Researcher: The binder covers a largely nonpolar patch of helices and an adjoining proline-rich loop on a phage tail assembly protein from Thermodesulfobacteriales.

The target sequence, possibly one domain of the protein, is: MAERKVLAEFELSDGRRVRVFEGKARDLVEAQRMSRTPEEMPFGLLARLVEVDGKRLPAEDWAEMDLKSYMEISQRVFPLWGLAPEIPEGLSWPSPELPAGATAN

The starting design, an 89-residue minibinder, is: SPEEIIFLAKMLKFIVSYYGFLGFYLMAVLTDDPKKKKKVVKVMKRTARKSRKVIKELKKLAKTEKQEKFVKKAEKVLESMEEQIKELA

The two are predicted to dock like this:
Amino acid sequence: MAERKVLAEFELSDGRRVRVFEGKARDLVEAQRMSRTPEEMPFGLLARLVEVDGKRLPAEDWAEMDLKSYMEISQRVFPLWGLAPEIPEGLSWPSPELPAGATAN
Amino acid sequence: SPEEIIFLAKMLKFIVSYYGFLGFYLMAVLTDDPKKKKKVVKVMKRTARKSRKVIKELKKLAKTEKQEKFVKKAEKVLESMEEQIKELA
Repeated sequence: MAERKVLAEFELSDGRRVRVFEGKARDLVEAQRMSRTPEEMPFGLLARLVEVDGKRLPAEDWAEMDLKSYMEISQRVFPLWGLAPEIPEGLSWPSPELPAGATAN
Repeated sequence: SPEEIIFLAKMLKFIVSYYGFLGFYLMAVLTDDPKKKKKVVKVMKRTARKSRKVIKELKKLAKTEKQEKFVKKAEKVLESMEEQIKELA
């Protein structure tokens, strides 16, 4: 495990702990390298710089993560790396209330 | 190269913005509250405007065929984003 400065630590609504590390330019290059398409790059970067319950997940696991947890993590971590604006206050993001009956018909 | 790193960073910024836009689109479709829906559409519009700026920057930086292909794809995605905003208006 590379020594990296921890930028943030927080809990998800389901209680899992998330730890976010400082990124370097090399991390962007490696995220691109591990991705078959540019659309996969966010998962590659998350796989390099984020721990969930003390464990780094492979990019495939990020891509298969439940939408609520993914959006909770992504909305907090990408701004820390300068890759997204902060979400406006007062707006739950995403509204995690996607019950089974509310998904697409 | 520094230019290549900058391209990668902006490319990732666009992708992250688009995924965020899709999350807001879903929120807008599912909400019954017209007041919340208006707020979400406003965020979607802001996201689309920022994404257009990022695409413009990517066009200036693009040098390889792979990079130019991404820019063209991003332009089509932006058009789709703008159509989705119109549907909700």

Modeller: Every structure and effect here comes from a computer prediction of the interface, with nothing measured. Substitutions are always in the binder, and each variant is compared with the baseline, the best design so far.

Researcher: In helix 2, p.Lys39Arg replaces a lysine with no steady target contact. Is this variant predicted to bind worse?

Modeller: No, far better, and it becomes the baseline. Arg39 hydrogen-bonds to the backbone of target Glu89 and rests against Leu91, while binder Lys36 gains contacts with target Leu91 and Ser95. The gain may come from securing this loop as a whole, rather than from any single bond.

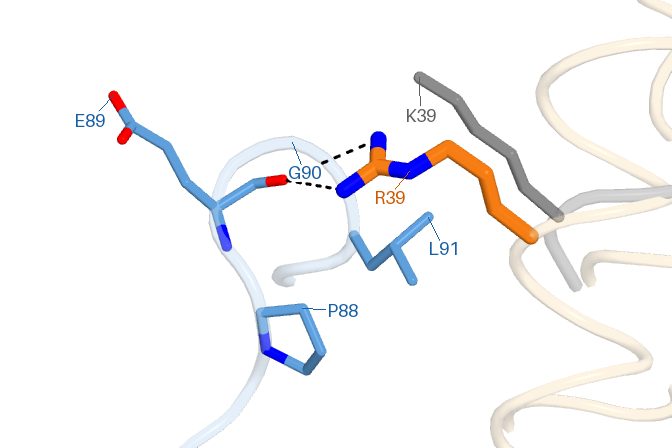
The p.Lys39Arg site, with the old side chain gray, the new one orange, and target Pro88, Glu89, Gly90 and Leu91 blue. In every panel, a dashed line is a polar contact in that particular model; the discussion ignores those that don't recur across predictions.

Researcher: In helix 1, Lys13 touches target Leu83, while Tyr19 meets target Pro42 and hydrogen-bonds to the Glu39 backbone. Should p.Lys13Phe with p.Tyr19Gln be avoided?

Modeller: No, the pair boosts predicted binding and is carried forward. Phe13 spreads across target Leu83, Ala84 and Pro85, and Gln19 hydrogen-bonds to target Tyr70. Binder Val43 and Lys50 also gain loop contacts. A ring plausibly suits that nonpolar stretch, but either substitution could be responsible.

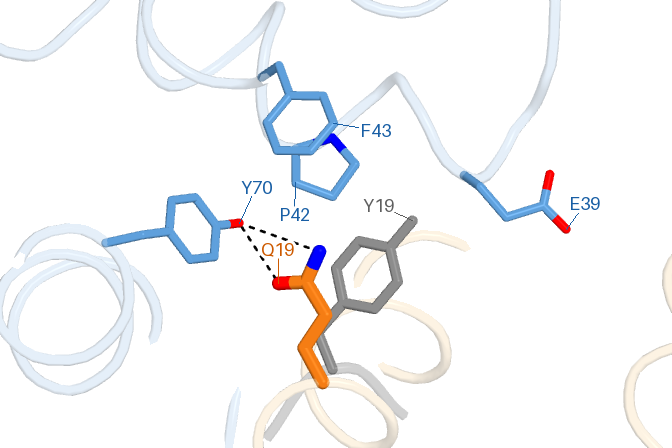
The p.Tyr19Gln site with target Glu39, Pro42, Phe43 and Tyr70.

Researcher: Binder Phe24 lies against target Ile87 and Leu91, and binder Val43 against target Pro88 and Leu91. Would a variant with p.Phe24Gln and p.Val43Trp lose grip?

Modeller: Yes, its modelled grip loosens, so the baseline stays. Trp43 keeps the valine's partners and adds target Ile87, but Gln24 has no steady contact, and binder Thr31 loses its hydrogen bond to target Glu97. Losing nonpolar cover at position 24 may outweigh the added bulk.

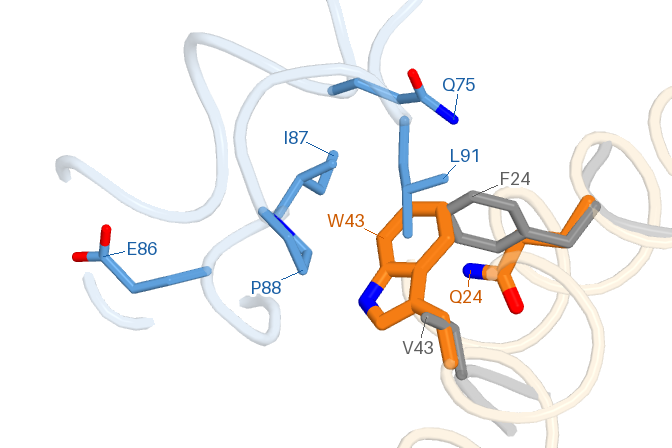
The p.Val43Trp and p.Phe24Gln sites with target Ile87, Pro88 and Leu91.

Researcher: Binder Phe13 covers target Leu83, Ala84 and Pro85. Does the p.Phe13Tyr variant outperform the baseline?

Modeller: No, they are predicted to perform alike, and phenylalanine stays. Tyrosine covers the same residues, suggesting that the ring does the work and the hydroxyl adds little.

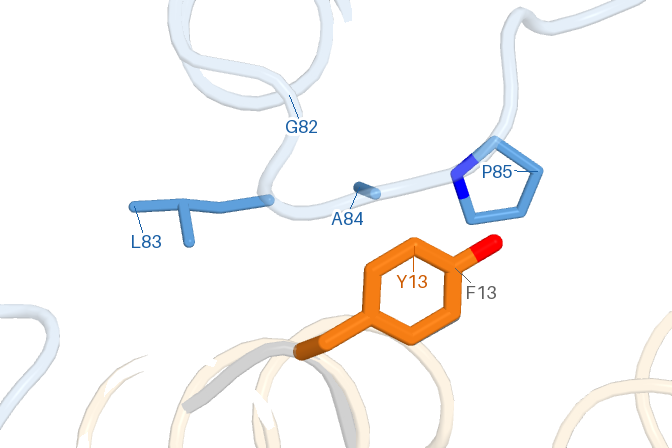
The p.Phe13Tyr site with target Gly82, Leu83, Ala84 and Pro85.

Researcher: Leu12, in helix 1, nestles among target Met41, Pro42 and Leu83. Any binding penalty from p.Leu12Asp together with p.Phe13Tyr?

Modeller: Yes, a large predicted penalty. Asp12 retains only target Met41, which binder Met11 stops touching, while Tyr13 keeps the ring's contacts. Since the tyrosine alone is neutral, aspartate is the likely cause: burying a charge among nonpolar groups sacrifices favorable interactions with water.

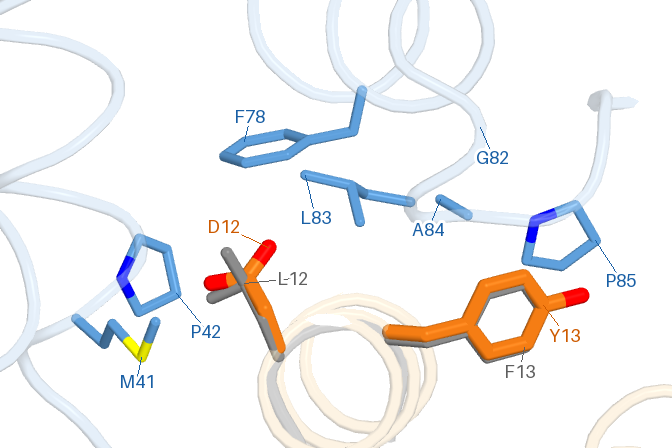
The p.Leu12Asp and p.Phe13Tyr sites with target Met41, Pro42, Leu83 and Pro85.

Researcher: In helix 1, Phe24 contacts target Ile87 and Leu91, and Leu30 contacts target Leu98. Is the variant with p.Phe24Ala and p.Leu30Ala expected to bind worse?

Modeller: Yes, far worse. Ala24 has no lasting contact, Ala30 only grazes target Pro99, and binder Lys36 and Arg39 come away from target Leu91. Methyl groups are probably too short to support the loop, though the two effects cannot be separated here.

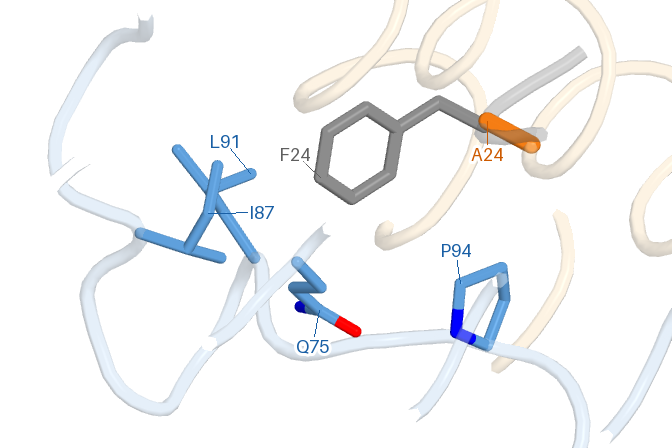
The p.Phe24Ala site with target Gln75, Ile87, Leu91 and Pro94.

Researcher: Binder Gly23 just brushes target Met71 and Trp93, and Lys50 in helix 2 leans on target Pro85. Should p.Gly23Phe with p.Lys50Tyr be avoided?

Modeller: Yes, predicted binding drops. Phe23 now presses against target Met71 and Trp93, and Tyr50 keeps target Pro85. However, binder Thr31 loses its bond to target Glu97, and binder Lys36 leaves target Leu91. The added bulk may displace the loop.

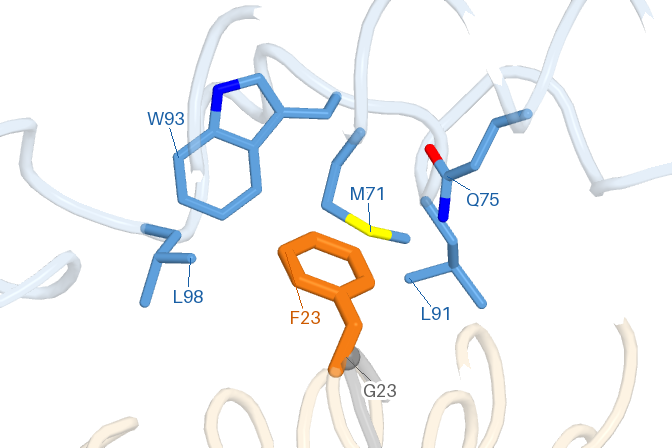
The p.Gly23Phe site with target Met71, Gln75, Leu91 and Trp93.

Researcher: Binder Met27 skims target Leu91, Trp93 and Ser95. Would a variant combining p.Met27Phe with p.Lys50Asn, at that same contact with target Pro85, lose grip?

Modeller: Yes, its computed grip loosens greatly. Phe27 meets target Leu98 instead, Asn50 hardly reaches target Pro85, and binder Thr31 and Lys36 lose the same contacts again. A rigid ring may fit less well than flexible methionine, or asparagine may be too short.

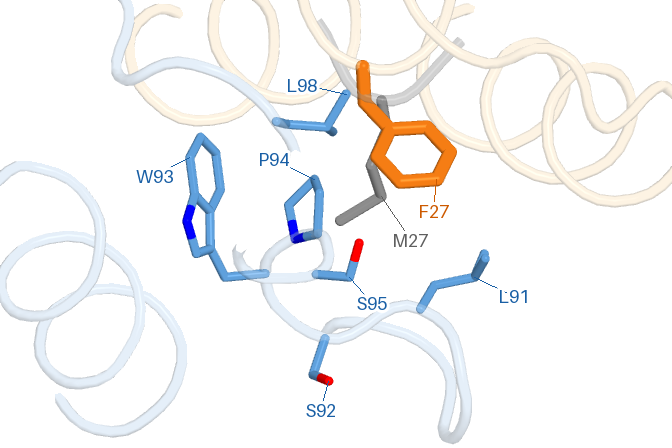
The p.Met27Phe site with target Leu91, Trp93, Ser95 and Leu98.

Researcher: Binder Lys36 touches target Leu91 and forms a salt bridge with Glu97, while Lys73 in helix 3 pairs with target Glu39. Does the variant with p.Lys36Arg and p.Lys73Glu outperform the baseline?

Modeller: No, they perform alike in the prediction, so both lysines stay. Arg36 keeps the bridge, touches target Pro96 and hydrogen-bonds to the Gly90 backbone. Glu73 has no steady partner. Either the lost bridge matters little or the arginine compensates.

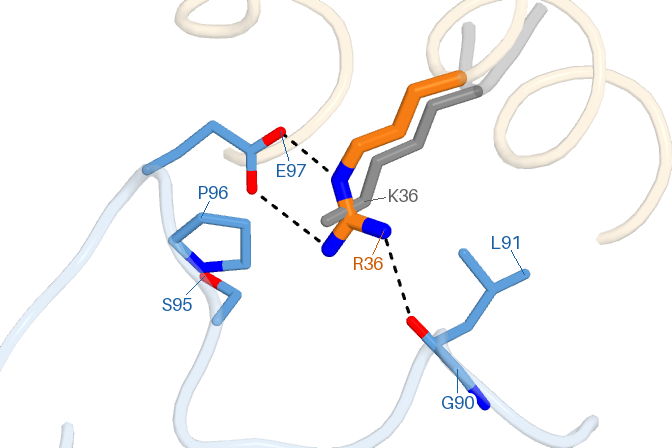
The p.Lys36Arg site with target Gly90, Leu91, Pro96 and Glu97.

Researcher: Binder Ile15 sits against target Pro38, Glu39 and Pro42, and binder Phe24 against target Ile87 and Leu91. Any penalty from p.Ile15Leu with p.Phe24Met?

Modeller: Yes, a predicted penalty. Met24 keeps the ring's partners, but Leu15 loses target Pro42. Both substitutions remain nonpolar, so shape probably matters at one site or both.

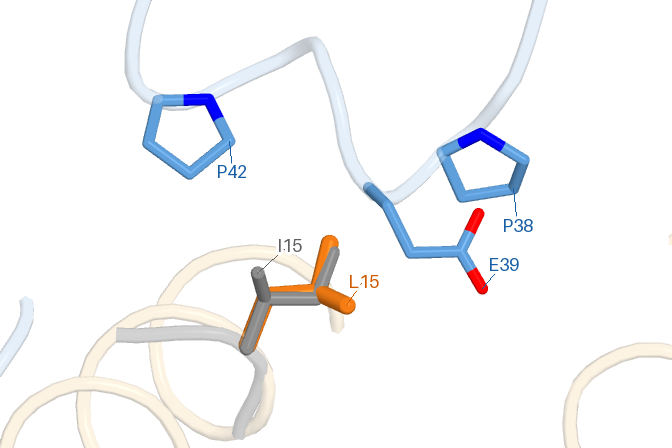
The p.Ile15Leu site with target Pro38, Glu39 and Pro42.

Researcher: Binder Leu30 touches target Leu98, and Thr31, in the loop after helix 1, hydrogen-bonds to target Glu97. Is the variant with p.Leu30Arg and p.Thr31Asn predicted to bind worse?

Modeller: No, about equally, and the baseline stands. Arg30 has no stable partner and Asn31 only brushes target Leu98. These outlying contacts seem dispensable, which points toward position 24 in the earlier double-alanine loss.

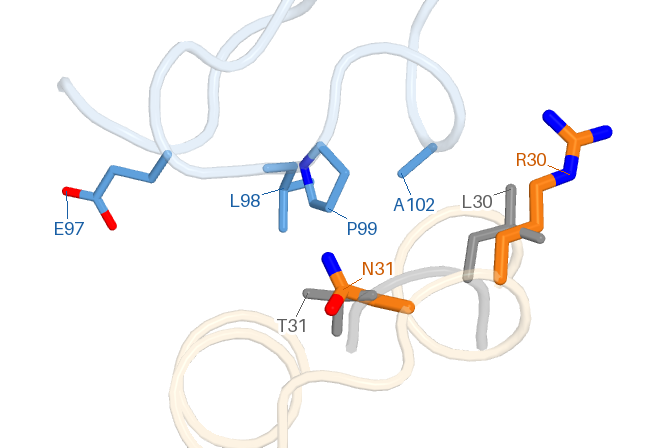
The p.Leu30Arg and p.Thr31Asn sites with target Glu97, Leu98 and Pro99.

Researcher: Binder Leu12 contacts target Met41, Pro42 and Leu83, and binder Lys73 bridges to target Glu39. Should p.Leu12Ala with p.Lys73Ile be avoided?

Modeller: Yes, predicted binding drops sharply. The binder cannot be placed reliably, so there are no new contacts to describe. Given the aspartate result and the apparent tolerance at position 73, losing the leucine is the likelier cause.

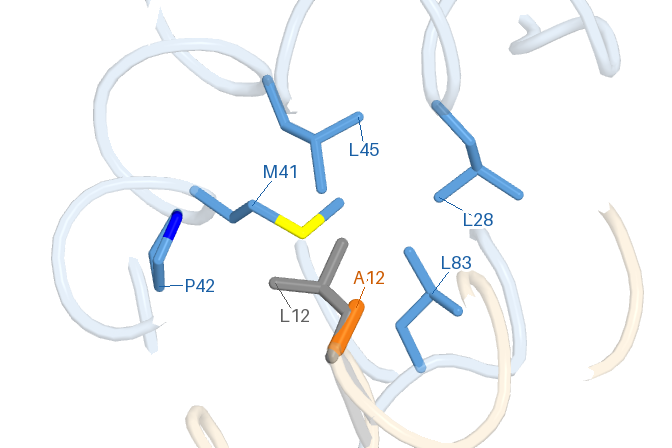
The p.Leu12Ala site with target Met41, Pro42, Leu45 and Leu83.

Researcher: Val16, midway along helix 1, rests on target Pro42 and Phe78. Would the p.Val16Phe variant lose grip?

Modeller: Yes, its modelled grip loosens greatly. Phe16 keeps those partners and adds target Ala84, but binder Ile15 loses target Glu39 and Pro42, and binder Leu8 loses target Val29. The ring probably overfills the space and levers the helix away.

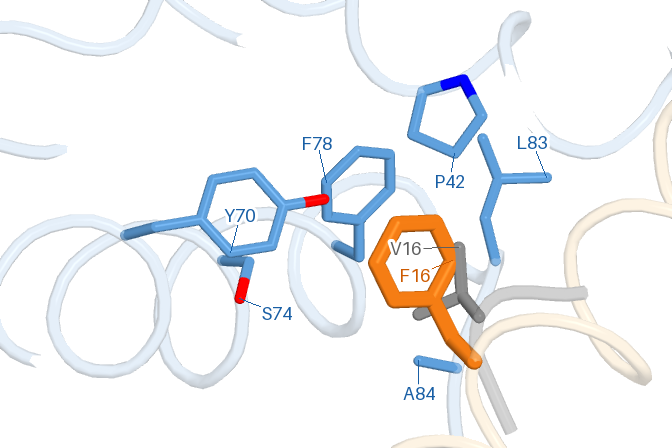
The p.Val16Phe site with target Pro42, Phe78 and Ala84.

Researcher: Further along helix 1, Gly20 scarcely reaches target Met71, while Phe24 lies on target Ile87 and Leu91. Does the variant with p.Gly20Leu and p.Phe24Leu outperform the baseline?

Modeller: Yes, it is predicted to outperform it and becomes the new baseline. Leu20 meets target Gln75 and Ile87, and Leu24 meets target Trp93. Binder Leu26, Met27 and Leu30 gather on target Pro94, while contacts with target Glu97 and Leu98 fall away. Leu20 may take over part of the ring's job and let the loop settle differently, but neither substitution is isolated.

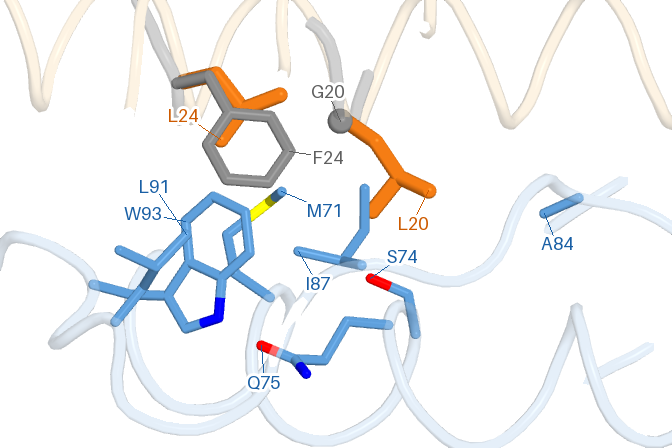
The p.Gly20Leu and p.Phe24Leu sites with target Met71, Gln75, Ile87, Leu91 and Trp93.

Researcher: Leu8, early in helix 1, touches target Val29 and Gln32. Any penalty from p.Leu8Val?

Modeller: None predicted, and no bonus either, so leucine stays. The shorter valine keeps only target Gln32, while binder Ser17 gains target Pro85. This end of the interface seems to tolerate some trimming.

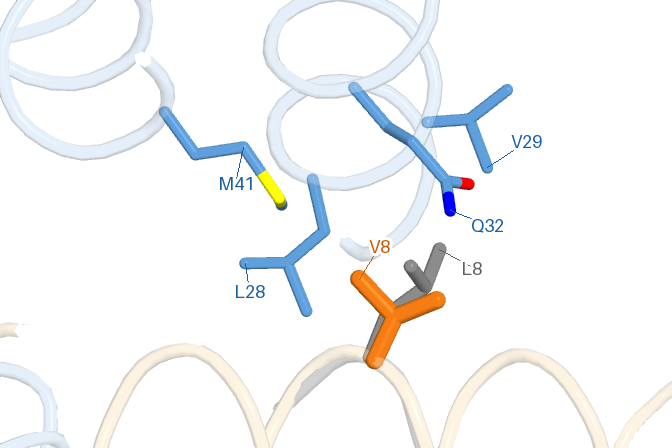
The p.Leu8Val site with target Leu28, Val29, Gln32 and Met41.

Researcher: Binder Ile15 contacts target Pro38, Glu39 and Pro42, and binder Leu26 contacts target Pro94. Is the variant with p.Ile15Leu and p.Leu26Lys expected to bind worse?

Modeller: No, about equally, and neither is kept. Leu15 again loses target Pro42, Lys26 turns to target Leu67, and binder Leu20 and Lys36 gain target Met71 and Ser92, respectively. Those gains may offset a loss, or the earlier penalty may owe more to Met24 than to Leu15.

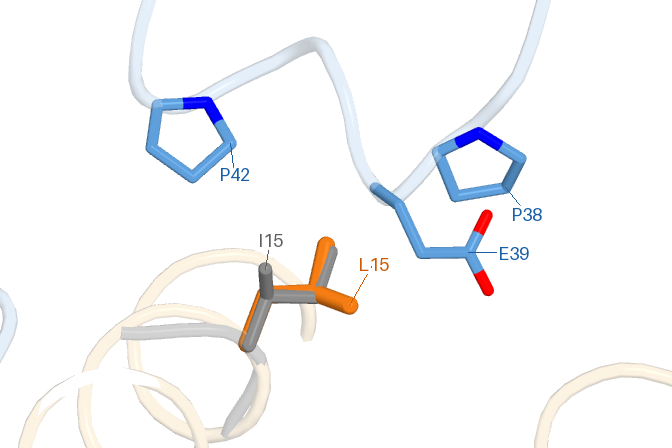
The p.Ile15Leu site beside target Pro38, Glu39 and Pro42.

Researcher: Binder Leu26 rests on target Pro94, and Arg46 in helix 2 hydrogen-bonds to the target Glu86 backbone. Should p.Leu26Ser with p.Arg46Met be avoided?

Modeller: Not necessarily; the pair is predicted to be neutral, though it is not carried forward. Ser26 only grazes target Pro94, and Met46 trades the hydrogen bond for contact with target Pro85. Neither original interaction appears essential.

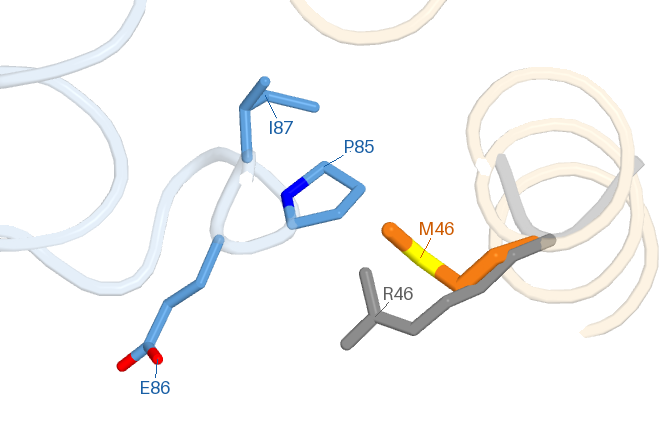
The p.Arg46Met site with target Pro85, Glu86 and Ile87.

Researcher: Met11 in helix 1 lies against target Pro38 and Met41. Would the p.Met11Trp variant lose grip?

Modeller: Yes, its predicted grip loosens. Trp11 keeps target Pro38 but loses Met41, although binder Ser17 gains target Pro85. The broad, rigid ring probably cannot follow this surface as methionine does.

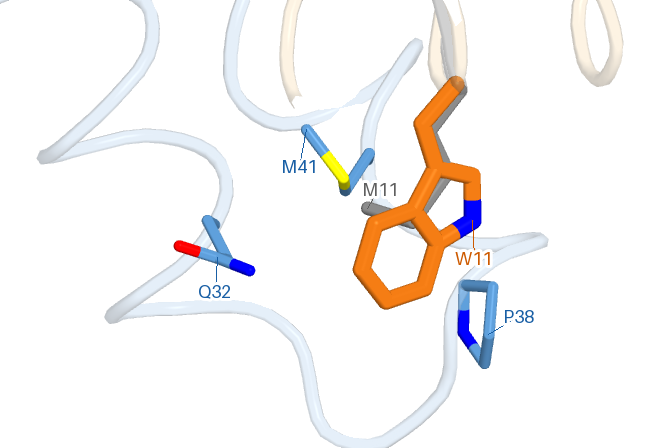
The p.Met11Trp site with target Gln32, Pro38 and Met41.

Researcher: Binder Arg39 hydrogen-bonds to the target Glu89 backbone and touches Leu91. Any penalty from reverting it with p.Arg39Lys?

Modeller: None predicted, and no bonus either, so arginine stays. Lys39 loses the bond but keeps target Leu91, and binder Leu26 gains target Pro96. The contacts do not fully explain the contrast with arginine's large early gain; perhaps the intervening substitutions now hold the loop without it.

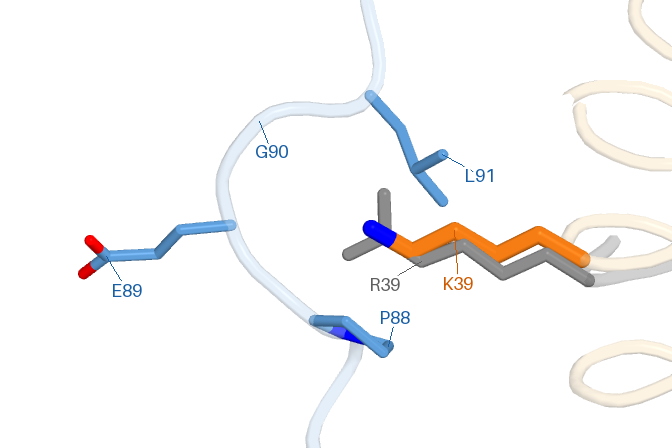
The p.Arg39Lys site with target Pro88, Glu89, Gly90 and Leu91.

Researcher: Which design comes out best overall?

Modeller: The one carrying p.Lys13Phe, p.Tyr19Gln, p.Gly20Leu, p.Phe24Leu and p.Lys39Arg. It is predicted to bind far better than the start, with a confidently modelled interface.

Its sequence is: SPEEIIFLAKMLFFIVSYQLFLGLYLMAVLTDDPKKKKRVVKVMKRTARKSRKVIKELKKLAKTEKQEKFVKKAEKVLESMEEQIKELA

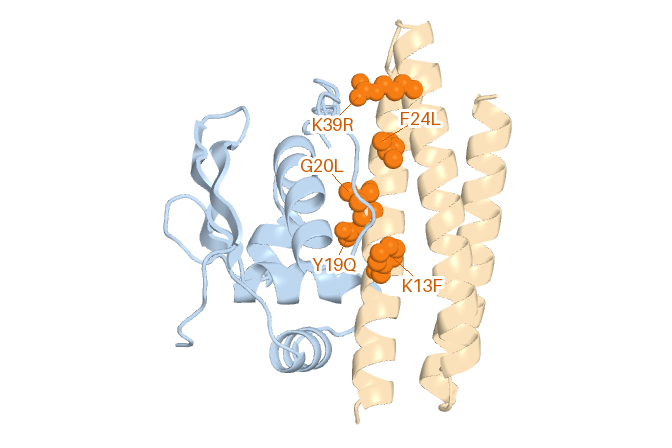
The whole final complex, with the target pale blue, the binder pale orange and side chains that differ from the start as orange spheres.

Researcher: What does this target want from a binder?

Modeller: The predictions favor a closely fitted nonpolar face on helix 1. Binder Met11, Leu12, Ile15 and Val16 cover the patch around target Pro38, Met41, Pro42 and Phe78, with a flexible chain preferred at 11, leucine at 12 and a compact side chain at 16. An aromatic ring at 13 suits target Leu83 to Pro85, alongside glutamine at 19 bonding to target Tyr70.

For the target loop, they favor leucines together at binder positions 20 and 24, with methionine at 27. Arginine at 39 helps in the starting design, though lysine serves equally in the final one. Positions 8, 26, 30, 31 and 46 appear more forgiving.

They argue against charge or truncation at 12 and large rings at 11 or 16. Less certainly, since the evidence comes from paired substitutions, they also disfavor small or polar residues at 24 and rings at 23 or 27.